The target is a deaminase from cyanobacteria (Cyanophyceae), or possibly one domain of it. The site is a stretch of β-strands with the loops and helices around them, and the binder is a 123-residue nanobody.

Target sequence: MDWLKRVAEIRKTCNVPAPARNVAIARVWIDETFSELFAFSGKLLREGAVDVPTQPMFKTFEVTGHRRDLDSEYKILEAIAEKYTNNREVKGKIELFTEREPCDSCEYVIKQFRQAFPNIQLNVHHGNIA

Starting nanobody: QLQLQESGPGLVKPSETLSLTCTVSGGSVIEKFTTNGWIRQPPGKGLEWIGHIFFYGETHYNPSLENRVTISVDTSKNQFSLKLSSVTAADTAVYYCARNKGLIVDFRNPDYRGQGTLVTVSS

Predicted structure:
Amino acid sequence: MDWLKRVAEIRKTCNVPAPARNVAIARVWIDETFSELFAFSGKLLREGAVDVPTQPMFKTFEVTGHRRDLDSEYKILEAIAEKYTNNREVKGKIELFTEREPCDSCEYVIKQFRQAFPNIQLNVHHGNIA
Amino acid sequence: QLQLQESGPGLVKPSETLSLTCTVSGGSVIEKFTTNGWIRQPPGKGLEWIGHIFFYGETHYNPSLENRVTISVDTSKNQFSLKLSSVTAADTAVYYCARNKGLIVDFRNPDYRGQGTLVTVSS
Repeated sequence: MDWLKRVAEIRKTCNVPAPARNVAIARVWIDETFSELFAFSGKLLREGAVDVPTQPMFKTFEVTGHRRDLDSEYKILEAIAEKYTNNREVKGKIELFTEREPCDSCEYVIKQFRQAFPNIQLNVHHGNIA
Repeated sequence: QLQLQESGPGLVKPSETLSLTCTVSGGSVIEKFTTNGWIRQPPGKGLEWIGHIFFYGETHYNPSLENRVTISVDTSKNQFSLKLSSVTAADTAVYYCARNKGLIVDFRNPDYRGQGTLVTVSS
């Protein structure tokens, strides 16, 4: 998967030019079907993008004084968790790309996701943006 | 109001290609952040996802169908189509075209679904 090409397409389609907002993309194979999700960091609303969770399942914490409950990877994992909250045994694979390396809070969200959905293989990739 | 209508032969011979068309009315077959696809329900069984096409043209198919599936779009006719090759009796089912708002595919509960068309594979 050429993640940076897909990010550029998403930014163009949504009119969110780089370098604003972290973009995260998930390619999801669950229940014999395939989905793609994407999100921008922050409070930005865009058609087609995953938004902030309404009933969050995972805990976040501040890193260097910044809240992390608006991170794009957090939003994506919460959206997937919400869809499958009533079927924690579901099998599948998620390829999650994020432009920026996940912070300690997002690493903790990833750990919580793996514990909540033990039969989903979650593979996390990131770009070279610090 | 957006509507989906399946069309195609109700009878297909074994080893031949099943070909169905879904006509979209009340909207465009391609809209940003939409997904069009096909599901089927064999007699006495649950719904099975066949495949879909994202608004930007990428296709994804159920691996259990062994690459026998092609989904395509004809914007000039406002239609999308299904071709399933090398059919057997196991492919007898009610076929539905479906559409979701977004790229999250859940064709068990699509935003829009056709009425369905029975396709029988028989000699």

Numbering is sequential along each chain and follows no antibody scheme. At the start, the binder's CDR3 runs along the target strand that carries F34 to L37, CDR2 meets the side chains of target F34 and E36, and CDR1 reaches the helix bearing target T13. Every structure here, and every verdict on whether binding rises, falls or holds, is computed rather than measured. Each candidate is made from the best design so far, the working design, and compared with it.

Relative to the working design, V105I in CDR3 is predicted to weaken the association with the target. Binder V105 rests against target F34, while its backbone hydrogen-bonds to S35 and K83. The isoleucine variant cannot be placed reliably, so crowding by the extra carbon is only a guess.

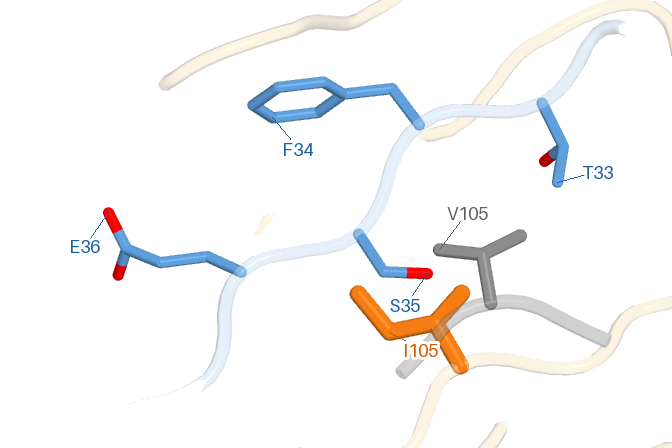
V105I laid onto the earlier pose, with the old side chain gray, the new one orange and target T33, F34, S35 and E36 blue. Dashes in these pictures mark polar contacts in a single prediction; the text counts only contacts that most of the models share.

V105T in the binder is expected to lower affinity sharply. Threonine has nearly the shape of valine but trades a methyl for a hydroxyl, which may be poorly satisfied beside target F34. There is no dependable model of the complex to check this against, and valine stays.

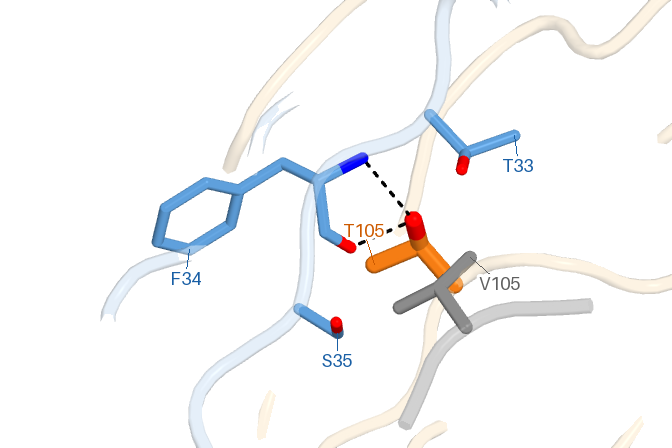
V105T beside target T33, F34 and S35.

When R108Q is applied in CDR3, predicted binding weakens. The arginine forms a salt bridge with target D31, whereas the neutral glutamine lies against T33. The pose also shifts: binder F33 leaves target T13, F38 and E47 and picks up E9, and binder E48 comes near the like-charged target E32. The salt bridge probably helps hold the nanobody in register.

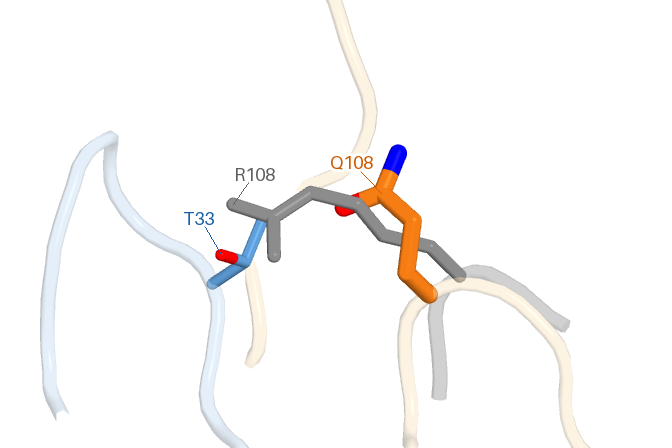
R108Q near target T33, with the old binder laid onto the new pose.

The binder is altered by E58R in CDR2, and its modelled grip on the target loosens greatly. The glutamate pairs with target R27 but also sits close to the acidic E36. Reversing the charge would put a cation beside R27, which presumably costs more than any relief near E36. No trustworthy pose emerges.

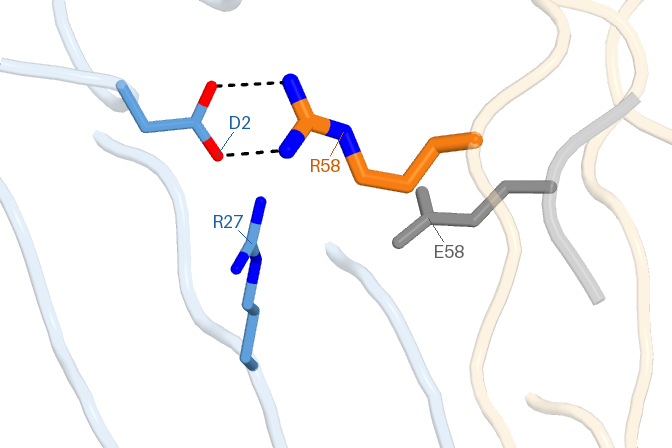
E58R with target D2 and R27.

Compared with the working design, E58W greatly weakens the computed association. Tryptophan cannot replace the salt bridge to target R27, and it brings a bulky ring to a charged patch. Either could account for the result, since the variant's placement is uncertain.

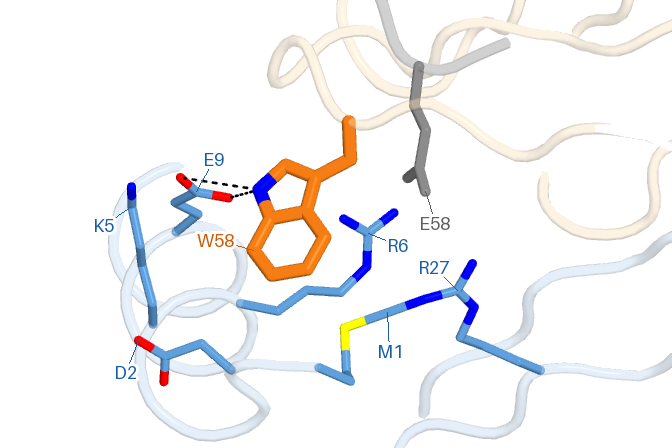
E58W with target M1, D2, K5, R6, E9 and R27.

F54Q in the binder's CDR2 is expected to raise affinity. The phenylalanine lies against target F34 and E36, and the glutamine only grazes them. CDR3 readjusts as well: binder L103 gives up its packing and backbone hydrogen bond with target E36 and meets G48 and V50, while binder V105 settles against target S35. A flexible amide may be a better neighbor for the acidic E36 than a ring is, or the benefit may come through CDR3. F54Q joins the working design.

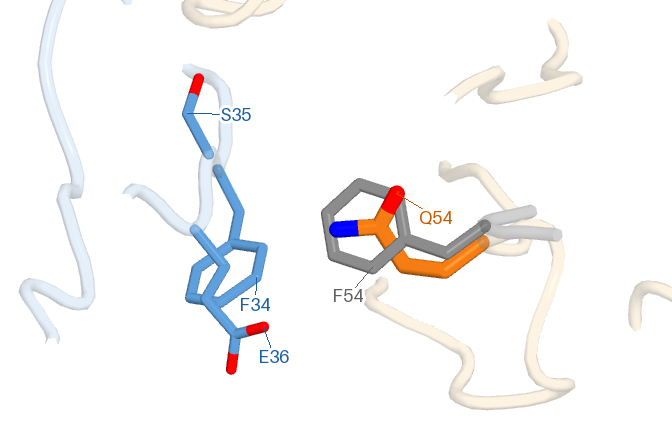
F54Q beside target F34, S35 and E36.

With D106R applied in CDR3, predicted binding falls steeply. In the working design the aspartate makes a salt bridge with K83, on a target helix. Arginine would turn that attraction into repulsion, the likely reason for the loss, although the variant yields no reliable structure.

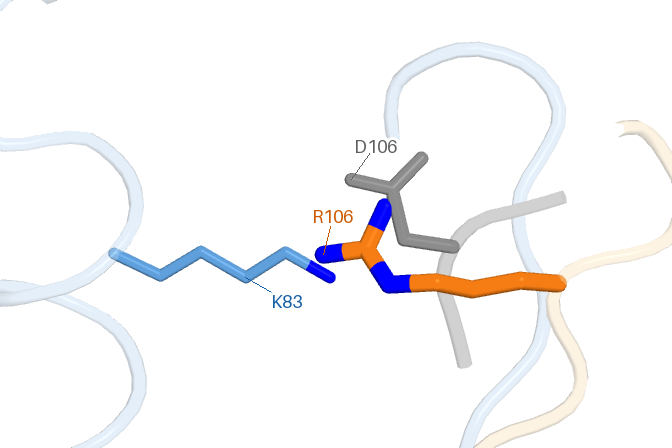
D106R with target K83.

The next candidate carries E58Q, and its predicted hold on the target is much looser. Glutamine keeps the size of glutamate and removes the charge, and even this leaves the binding mode unresolved. Since arginine, tryptophan and glutamine all fare badly, the simplest reading is that binder position 58 needs a negative charge facing target R27.

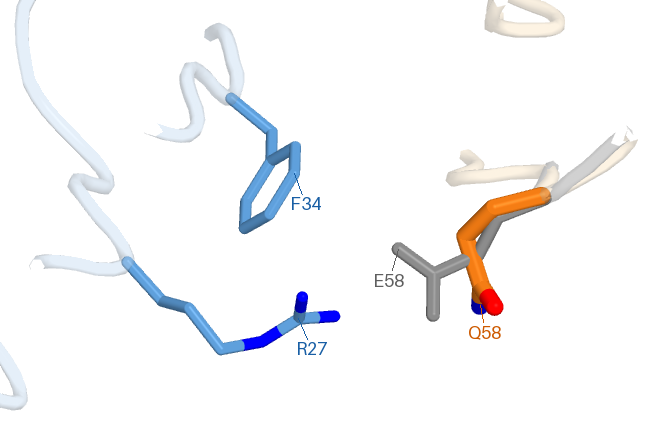
E58Q laid onto the earlier pose, with target R27 and F34.

Against the working design, K32R in CDR1 is computed to weaken the association severely. The lysine only brushes target T13, and arginine preserves its charge, yet the variant finds no convincing position on the target. The contacts do not explain so large an effect.

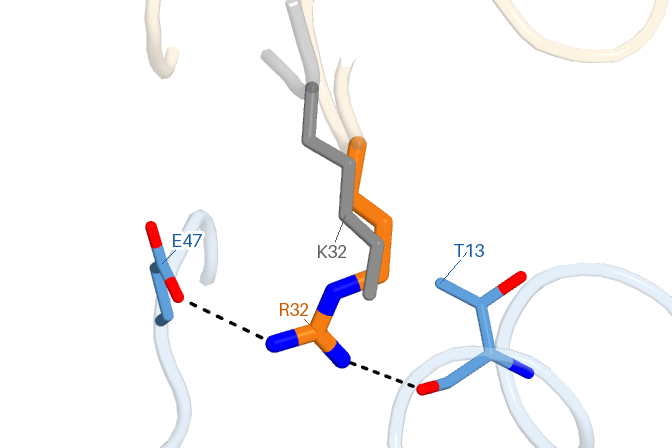
K32R with target T13 and E47.

K32I in the binder is expected to reduce affinity by a wide margin. A branched hydrocarbon replaces the long, charged chain beside target T13, and again the pose is uncertain. Neither positive charge nor hydrophobicity alone seems to stand in for lysine, for reasons its light contact does not reveal.

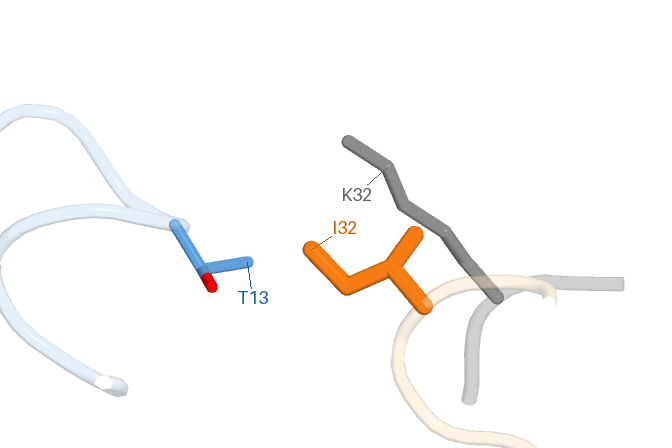
K32I beside target T13.

When F33Q is applied in CDR1, the modelled interaction weakens drastically. The ring of binder F33 nestles among target T13, F38, E47 and G48, while glutamine just skims G48 and A49. Contacts reshuffle elsewhere too, with binder Y56 losing target R6 and binder F55 gaining G48. This spot appears to need a broad nonpolar face, which an amide cannot offer.

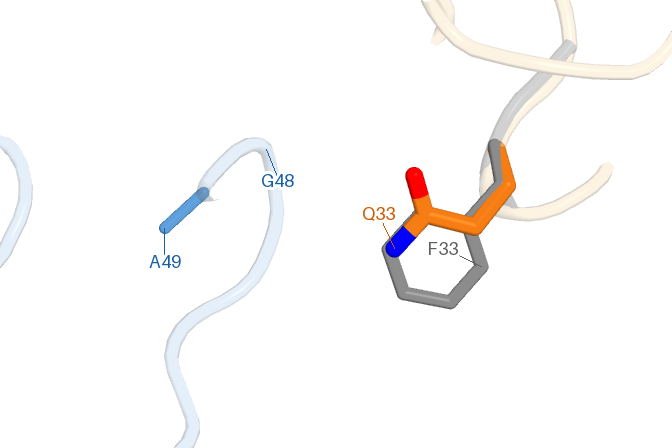
F33Q near target G48 and A49, with the old binder laid onto the new pose.

The binder is altered by I104F in CDR3, and its predicted grip tightens greatly. Isoleucine touches target L37 and K83. Phenylalanine keeps both and extends to A79 and I80, spanning the space between strand and helix. Covering more of this hydrophobic surface seems to outweigh the packing lost between binder L103 and target G48, and between binder V105 and target S35. I104F is carried forward alongside F54Q.

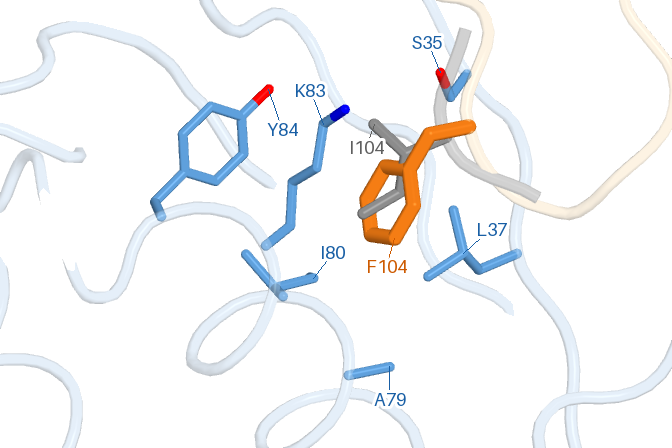
I104F among target S35, L37, A79, I80, K83 and Y84.

Relative to this working design, V105N leaves the predicted association about the same. The backbone hydrogen bond to target S35 persists and another forms to T33, while the asparagine side chain bonds to the backbone of F34. Binder Y56 also comes to lean on target E36. The new bonds may only repay the cost of taking an amide out of water. Polarity alone is thus an unlikely explanation for the threonine result, though that candidate had a different background. Valine is retained.

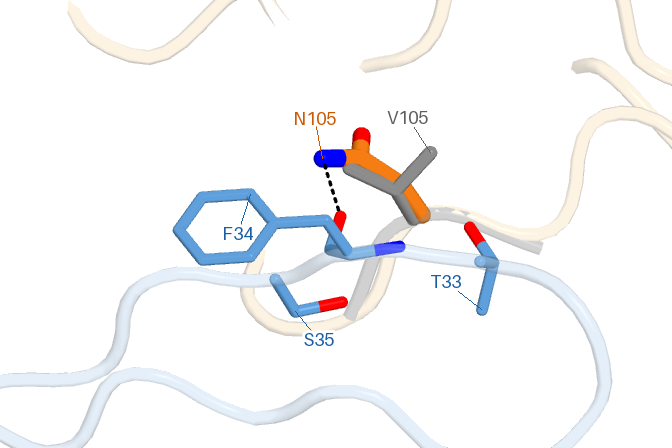
V105N beside target T33, F34 and S35.

H60I in the binder's CDR2 is expected to increase affinity. Both side chains sit against target W29 and F34, but the wholly nonpolar isoleucine plausibly suits those aromatic rings better. The binder's framework joins in, with P63 reaching target W29 and W49 exchanging target E32 for F34. Binder H52 loses its hydrogen bond to the backbone of target F34, apparently an affordable price. H60I enters the working design.

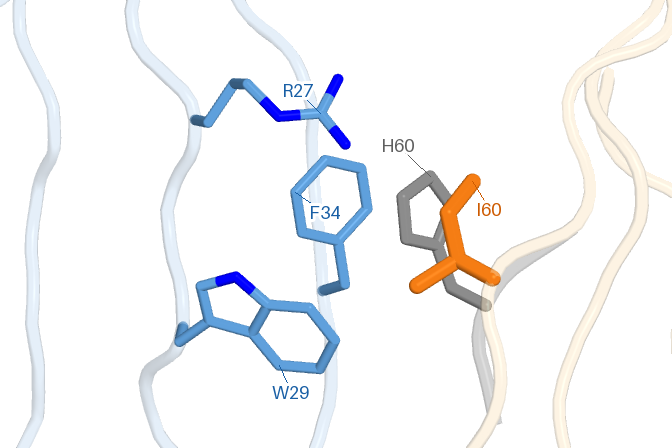
H60I with target R27, W29 and F34.

When F104V is applied, computed binding weakens dramatically. Valine loses the ring's contacts with target L37, A79, I80 and K83, and makes only a glancing one with G48. The nanobody shifts, pulling CDR1 off target T13 and C14 and bringing binder E48 near the like charge of target E32. Taken with I104F, this suggests that position 104 needs enough bulk to bridge strand and helix. Phenylalanine stays.

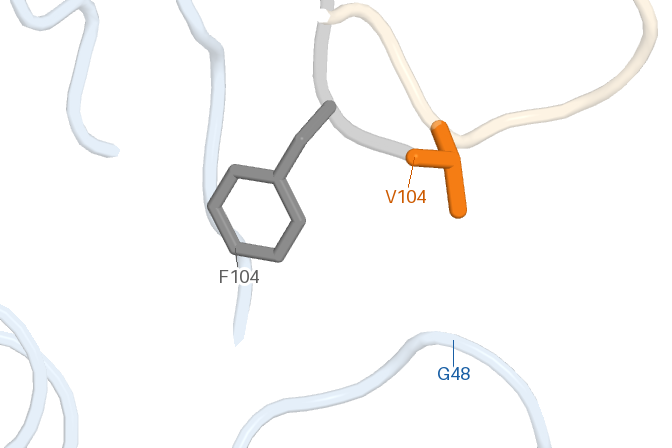
F104V near target G48, with the old binder laid onto the new pose.

The best design overall combines F54Q, H60I and I104F. It is predicted to bind far better than the start, and its interface is modelled with confidence.

Final nanobody: QLQLQESGPGLVKPSETLSLTCTVSGGSVIEKFTTNGWIRQPPGKGLEWIGHIQFYGETIYNPSLENRVTISVDTSKNQFSLKLSSVTAADTAVYYCARNKGLFVDFRNPDYRGQGTLVTVSS

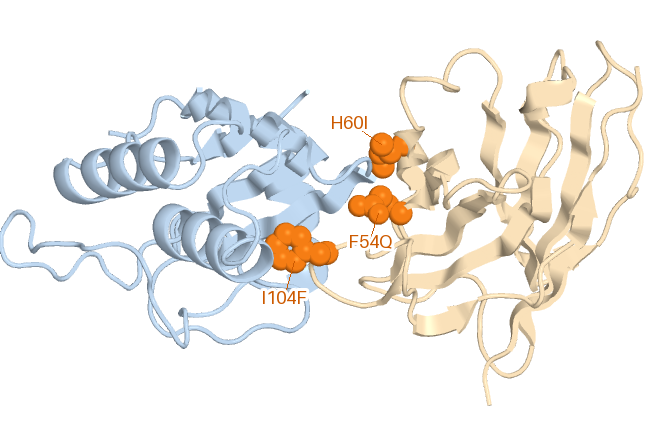
The whole final complex, with the target pale blue, the binder pale orange and the side chains that differ from the start as orange spheres.

For this target, the predictions favor a binder that covers several nonpolar patches. They prefer a large ring at binder position 104, against target L37, A79 and I80, and phenylalanine at position 33, between target T13, F38 and the E47–G48 loop. At position 60 they prefer isoleucine to histidine against target W29 and F34, supported by binder W49 and P63. More hydrophobic bulk is not always rewarded, since glutamine outranks phenylalanine at binder position 54, near target E36.

Around these patches, the predictions favor complementary charges: binder E58 facing target R27, and binder R108 facing target D31 and E32. They also favor keeping binder D106 over arginine, although its salt bridge to target K83 is not among the final contacts. Binder position 105 holds target S35 through its backbone and accepts valine or asparagine, and position 32 is best left as lysine. The changes to avoid are neutralizing or reversing the paired charges, replacing the rings at 33 and 104 with smaller side chains, and putting isoleucine or threonine at 105.